A phenylalanine sits on a β-strand of the DUF3718 domain-containing protein from Methylovulum, in a site it shares with acidic side chains. Our binder against this target is a nanobody. The structures are computational predictions and the outcomes come from scoring their interfaces, so nothing here is measured.

Target sequence: MNTAKTLLSLFALSIATGSSHAAPPALTTASFIKHELSFEQCQQSTKEIMGKMNLEIEDHGNGTIGGFGEQSVAVVNCHRLDDATYVQIAVSSQKQEAAETIMHYLTSYLRSHAGNQGTNPPGSAIKPGYPQ

Starting nanobody: EVQLVESGGGVVQPGGSLRLSCAASGFTFSYRSMYWYRQAAGIERELIASIGVNGGTNYADSVKGRFTISRDNSENTMYLQMNSLRAEDTGLYYCVKPSRRLVNGVFTRRFDHWGQGTLVTVSS

This is the structural model for those sequences.
């Protein structure tokens, strides 16, 4: 399979140049143990809330779920304990408000319940002010 | 398993139009951004268009205003409408599903899943 020529690298470099500023992005983290949330519910609820936020969702193995926006990334690790789930969350963004908002929605959704709030298709939610 | 199947290629005169389709399966299509690449003979593959989960689009300068990417999540299908075709648009057009991996704290975009391609020939 031939590798692509670097002609498109000008297009990719333009995008990367726009996003490669020296200032570090904002980063937020949280962790908690939730007895009412099973490992399976943690994963499903994470994908549900990431979908409502219009994040691109990537399932990176057993319990690790990534959410990707234009300026933001989030990771949720669901870890099975005997009678609970240990949840770890990291959110980074080029904009501090976006990182805080995404973290707030992730923690609020996962701390409050198992995620039986609905079955809206990913990408169908309209959420003004949500970072992309 | 991820499958991406392109269709809609063919032979067309300069100034003509074609519409490419990419049928996707083996993953949740609505969760993923999708990409079109092309490869002319003797040239490396080039990114020509992308579409995000919210429908946001990006285009290479060489195709802006002539090509339109779109998606239909209910049919698990991505499209590329190609108008005002030029001889330089001749090539093999690929549908691509990128992935991202978190490894040692670094997210790396990878282009792990490619279709077989559909051939577009713009013949003067």
């Amino acid at each position: 399979m031939n590798t692509a020529k670097t002609l498109l690298s000008l297009f990719a470099l333009s995008i990367a140049t726009g996003s490669s500023h020296a200032a570090p992005p904002a980063l937020t983290t949280a962790s908690f143990i939730k007895h009412e949330l099973s490992f399976e519910q943690c994963q499903q609820s994470t994908k549900e809330i990431m979908g409502k936020m219009n994040l691109e969702i990537e399932d990176h193995g057993n319990g690790t779920i990534g959410g990707f926006g234009e300026q933001s990334v989030a990771v949720v690790n669901c870890h099975r304990l005997d009678d609970a789930t240990y949840v770890q969350i990291a959110v980074s963004s080029q904009k501090q408000e976006a990182a805080e908002t995404i973290m707030h929605y992730l923690t609020s959704y996962l701390r409050s319940h198992a995620g039986n709030q609905g079955t809206n298709p990913p990408g169908s939610a309209i959420k003004p002010g949500y970072p992309q | 398993e991820v499958q991406l199947v392109e269709s809609g290629g063919g032979v067309v005169q300069p100034g003509g139009s074609l519409r490419l389709s990419c049928a996707a399966s083996g993953f949740t299509f609505s969760y993923r951004s999708m990409y079109w690449y092309r490869q002319a003979a003797g040239i490396e593959r080039e990114l020509i268009a992308s579409i995000g989960v919210n429908g946001g689009t990006n285009y290479a300068d060489s195709v802006k205003g002539r090509f339109t990417i779109s998606r239909d999540n209910s049919e698990n299908t991505m499209y590329l409408q190609m108008n005002s075709l030029r001889a330089e648009d001749t090539g093999l057009y690929y549908c691509v599903k990128p992935s991202r991996r978190l490894v040692n704290g670094v997210f790396t975009r990878r282009f792990d899943h490619w279709g077989q391609g559909t051939l577009v020939t713009v013949s003067s």

Numbering runs sequentially along each chain, not by an antibody scheme. At the start, the binder's CDR1 (Tyr31, Arg32, Ser33) lies along target Glu56, Ile57 and Glu58, and Val53 of CDR2 also touches Glu56. From CDR3, Arg100 and Phe107 reach the target's phenylalanine, Phe68. Each mutation is made in the binder and judged against the reference, the best design so far.

Q: Arg32 forms salt bridges with target Glu56 and Glu58. What happens with Arg32Lys, which keeps the charge?

A: The modelled interface improves, and the mutation joins the reference. Lys32 pairs with Glu58 and hydrogen-bonds to the backbone of target Ile57. Its compact charged tip may fit the strand better, though the pose also shifts, so the gain need not be local.

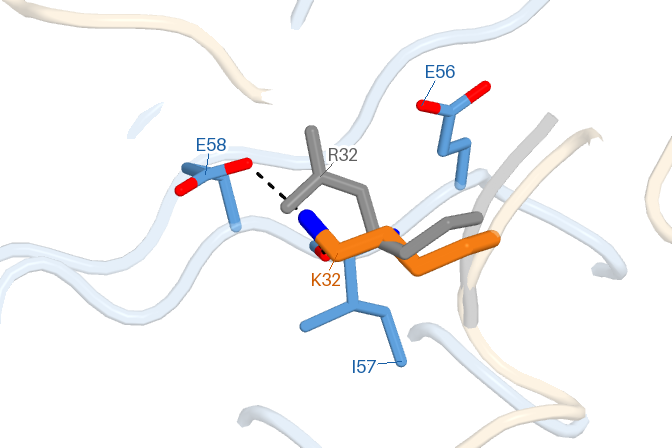
Arg32Lys, with the old side chain in gray, the new in orange, and target Glu56, Ile57 and Glu58 in blue. In every panel, a dashed line is a polar contact in that particular model; a bond that most other predictions lack is treated as absent in the text.

Q: Tyr31 rests against target Lys47 and Ile57, sharing a backbone hydrogen bond with the latter. How does Tyr31Ile fare?

A: It is expected to hurt badly. The binder can no longer be placed with confidence. A β-branched side chain may be a poor substitute for a broad ring where backbones pair.

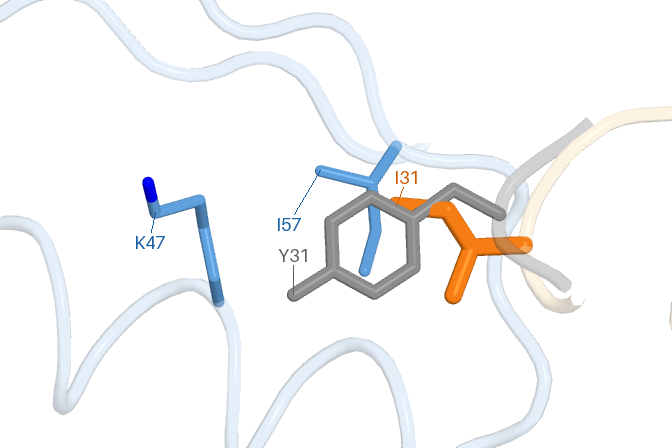
Tyr31Ile laid onto the earlier design's pose, beside target Lys47 and Ile57.

Q: And Tyr31Arg, which replaces that ring on Lys47 and Ile57 with a long, charged chain?

A: Computed binding goes down sharply. Again no reliable pose emerges; the ring is gone, and a positive charge near target Lys47 may add repulsion.

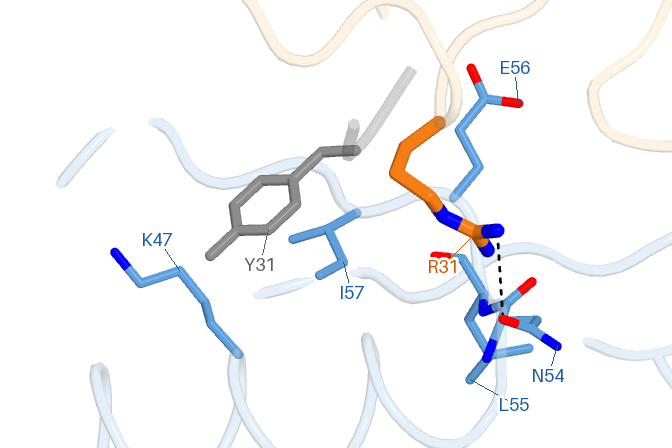
Tyr31Arg with target Lys47 and the stretch from Asn54 to Ile57.

Q: Val53 touches target Asn54 and Glu56. What does trimming it with Val53Ala do?

A: This is computed to be highly unfavorable. The prediction settles on no clear arrangement, so we can only infer that valine's methyl groups help seat CDR2.

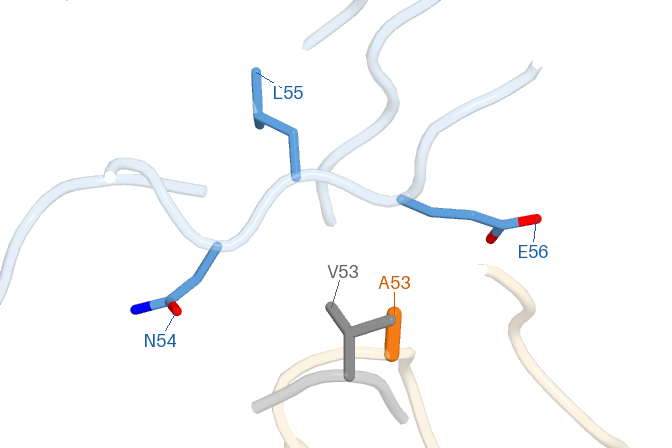
Val53Ala near target Asn54, Leu55 and Glu56.

Q: Gly52 has no consistent contact with the target. What follows from Gly52Arg?

A: The mutation is expected to enhance affinity and is carried forward. Arg52 lies against target Glu70 and forms a salt bridge with it. Its length apparently brings an acidic loop residue within reach.

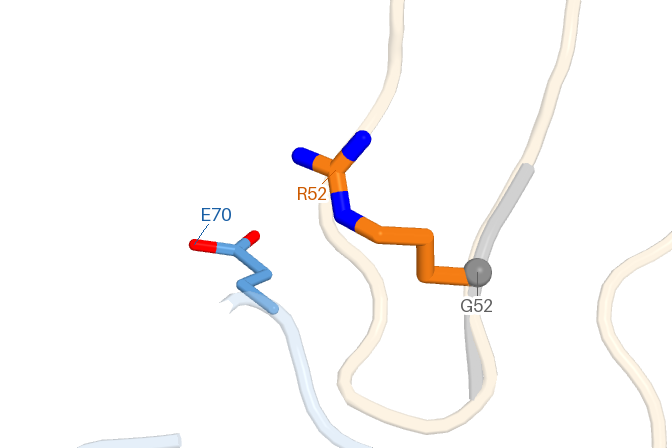
Gly52Arg and target Glu70.

Q: Phe107 sits on target Phe68 and Val75. Phe107Leu stays hydrophobic but gives up the ring; what is the result?

A: The modelled interface deteriorates severely. No dependable pose remains, perhaps because leucine covers too little of this nonpolar patch.

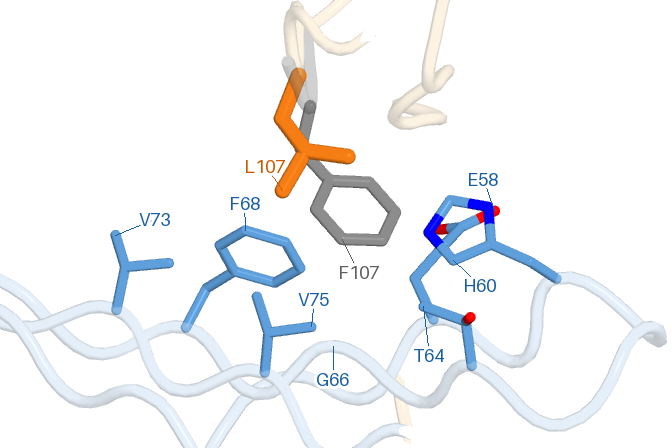
Phe107Leu among target residues including His60, Phe68, Val73 and Val75.

Q: Phe107Tyr adds a hydroxyl to that same ring on Phe68 and Val75. Which way does this trial go?

A: Computed binding goes up greatly, giving a new reference. Tyr107 hydrogen-bonds to target His60 and nestles against His60, Phe68 and Val73, while binder Lys32 gains a salt bridge to target Glu56. Tyrosine seems suited to a hydrophobic patch with a polar rim.

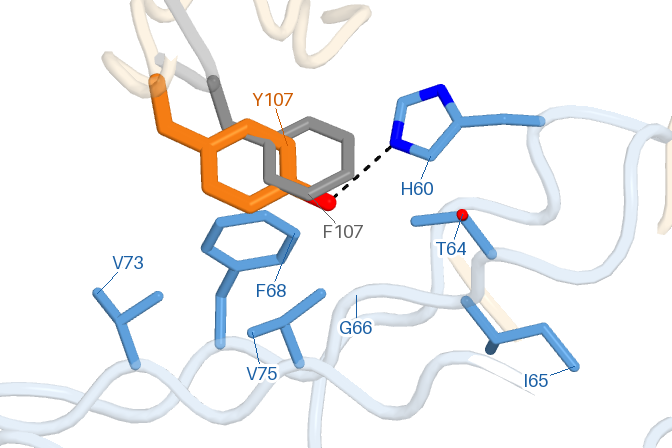
Phe107Tyr with target His60, Phe68, Val73 and their neighbors.

Q: Arg100 makes a salt bridge with target Glu56, hydrogen-bonds through its backbone to Glu58, and leans on Glu58 and Phe68. What do you expect of Arg100Phe?

A: Computed binding is about the same, and the reference keeps arginine. Phe100 retains the backbone bond and touches Glu56, Glu58 and Phe68, so packing may offset the lost salt bridge.

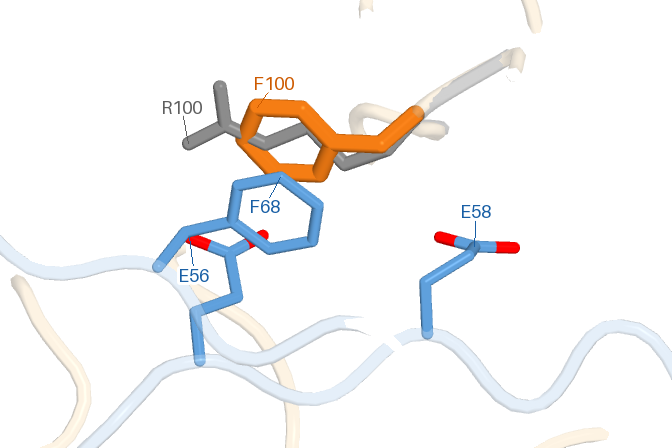
Arg100Phe beside target Glu56, Glu58 and Phe68.

Q: Binder Asn54 touches the target's own Asn54. How does Asn54Leu, similar in size but nonpolar, compare?

A: It is expected to reduce affinity substantially. Leu54 still meets that asparagine, but binder Lys32 loses its salt bridge to target Glu56, and binder Val53 loses touch with target Leu55. Leucine may suit this polar spot poorly and disturb the neighboring fit.

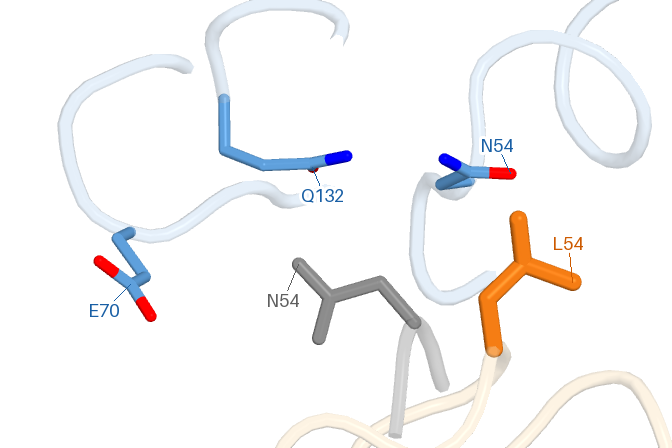
Asn54Leu with target Asn54, Glu70 and Gln132.

Q: Tyr107 bonds to target His60 and covers Phe68 and Val73. What if Tyr107Ser offers a hydroxyl on a short side chain?

A: The change is computed to be strongly unfavorable. Ser107 touches only Phe68, although binder Leu102 now meets target His60. Serine is probably too short to span the patch.

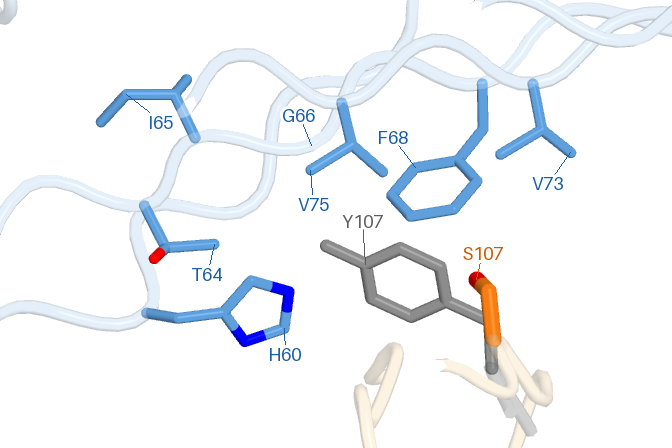
Tyr107Ser facing target residues including His60, Phe68 and Val73.

Q: Val53 now contacts target Asn54, Leu55 and Glu56. What comes of enlarging it with Val53Tyr?

A: Computed binding drops steeply. Tyr53 keeps those contacts and hydrogen-bonds to the backbone of target Asn54, and binder Tyr107 reaches target Val75. But binder Tyr31 loses its backbone bond with target Ile57, and Lys32 its packing against target Glu56. The bulk may lever CDR1 away from the strand.

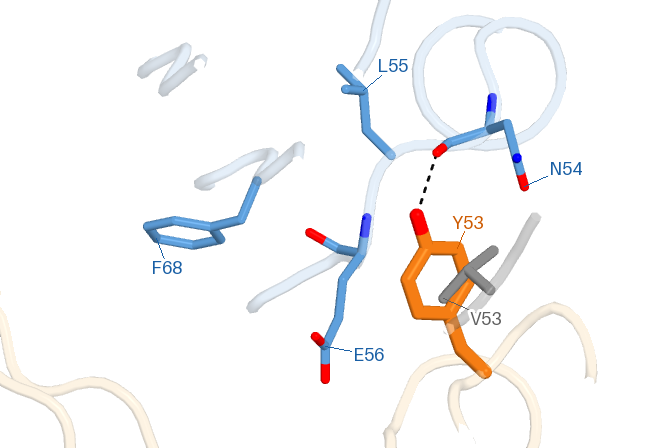
Val53Tyr with target Asn54, Leu55, Glu56 and Phe68.

Q: Tyr107Asn puts an amide where tyrosine meets target His60, Phe68 and Val73. What is your guess?

A: It is expected to hurt a great deal. Asn107 still touches Phe68 and Val73, and binder Leu102 picks up target Val75, but the bond to His60 is gone. Asparagine likely lacks both the reach and the nonpolar face of the ring.

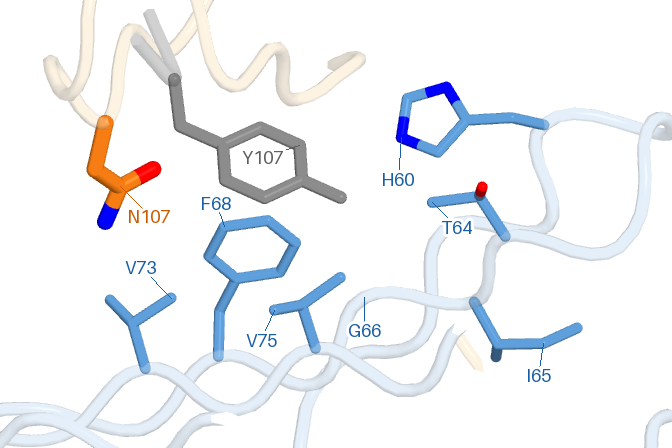
Tyr107Asn amid target residues including His60, Phe68, Val73 and Val75.

Q: Back at binder Asn54, against target Asn54, what does the smaller Asn54Ser do?

A: The modelled interface holds roughly steady, and asparagine stays. Ser54 makes the same contact, suggesting that a small polar residue is enough.

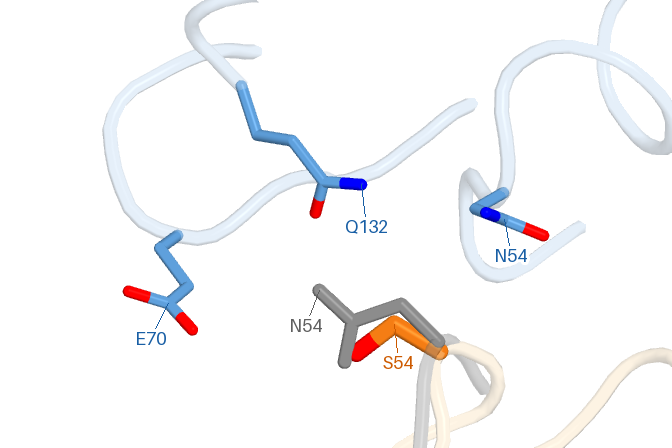
Asn54Ser near target Asn54, Glu70 and Gln132.

Q: Tyr31 still lies on target Lys47 and Ile57. How does the polar Tyr31Asn perform?

A: Computed binding goes down, though less than with isoleucine or arginine. Asn31 keeps the backbone bond and packing with Ile57 but loses Lys47. Binder Lys32 also loses its salt bridge to target Glu56, while Tyr107 gains target Val75. Asparagine seems to allow the backbone pairing without replacing the ring's surface.

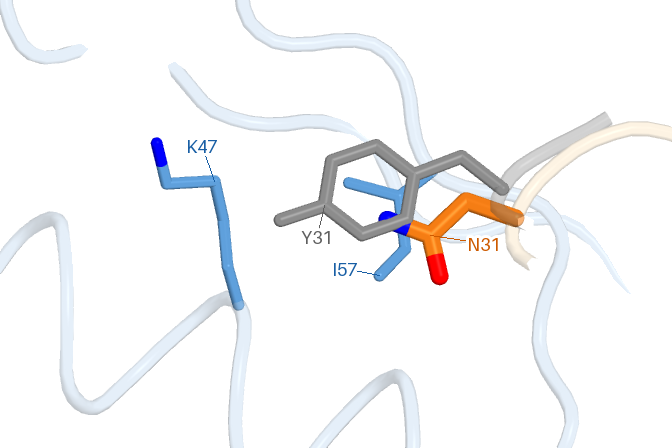
Tyr31Asn beside target Lys47 and Ile57.

Q: Arg100 spans target Glu56, Glu58 and Phe68. Where does Arg100His leave us?

A: It is expected to make little difference, so the reference stands. His100 hydrogen-bonds to Glu56 and keeps the backbone bond to Glu58 and the packing, and binder Tyr107 adds target Val75. The hydrogen bond may stand in for the salt bridge.

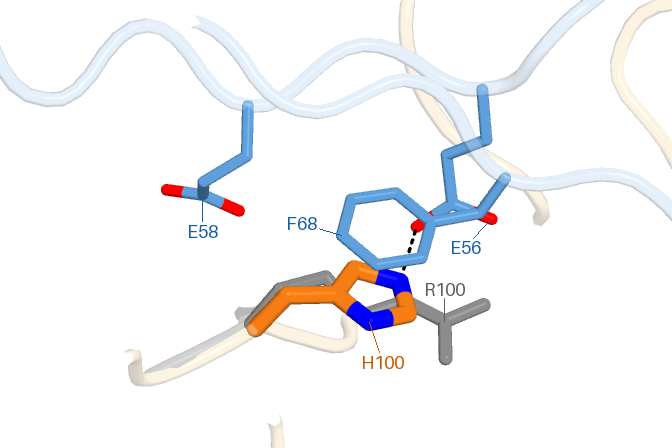
Arg100His with target Glu56, Glu58 and Phe68.

Q: And Arg100Thr, which sets a short, branched side chain by those same target residues?

A: The modelled interface deteriorates markedly. Thr100 touches only Phe68, and the backbone bond to Glu58 disappears. New contacts, binder Arg109 pairing with target Glu56 and Tyr107 meeting target Val75, do not compensate. Since arginine, phenylalanine and histidine all hold Glu58, losing it is the likely cost.

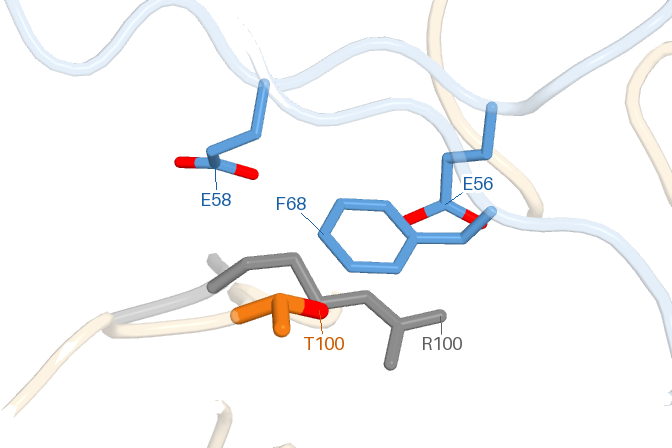
Arg100Thr near target Glu56, Glu58 and Phe68.

The best design overall carries Arg32Lys, Gly52Arg and Phe107Tyr. Its interface is confidently predicted and computed to be far more favorable than the starting one.

Final sequence: EVQLVESGGGVVQPGGSLRLSCAASGFTFSYKSMYWYRQAAGIERELIASIRVNGGTNYADSVKGRFTISRDNSENTMYLQMNSLRAEDTGLYYCVKPSRRLVNGVYTRRFDHWGQGTLVTVSS

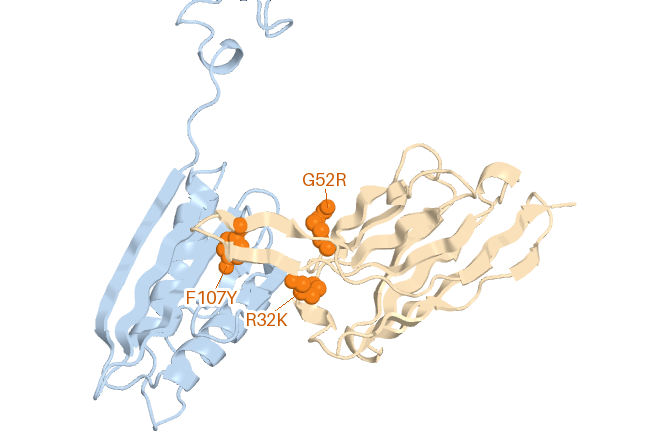
The final complex, with the target in pale blue, the binder in pale orange, and the side chains changed from the start as orange spheres.

So what does this target want from a binder? The predictions favor a CDR1 held along the target strand from Glu56 to Glu58, with Tyr31 supplying a ring and backbone pairing, Lys32 a positive charge, and Ser33 hydrogen bonds. In CDR2 they favor a long cation at 52 to reach target Glu70, a medium hydrophobic side chain like valine at 53, and a small polar one at 54.

In CDR3, they accept arginine, phenylalanine or histidine at 100, where contact with target Glu58 appears to matter more than charge. At 107 they favor an aromatic ring, above all tyrosine, which covers target Phe68 and bonds to His60. They disfavor giving up the ring at binder position 31 or 107, shrinking or greatly enlarging 53, and placing leucine at 54 or threonine at 100. A new contact appears to be a poor trade when it costs a backbone hydrogen bond to the target's strand.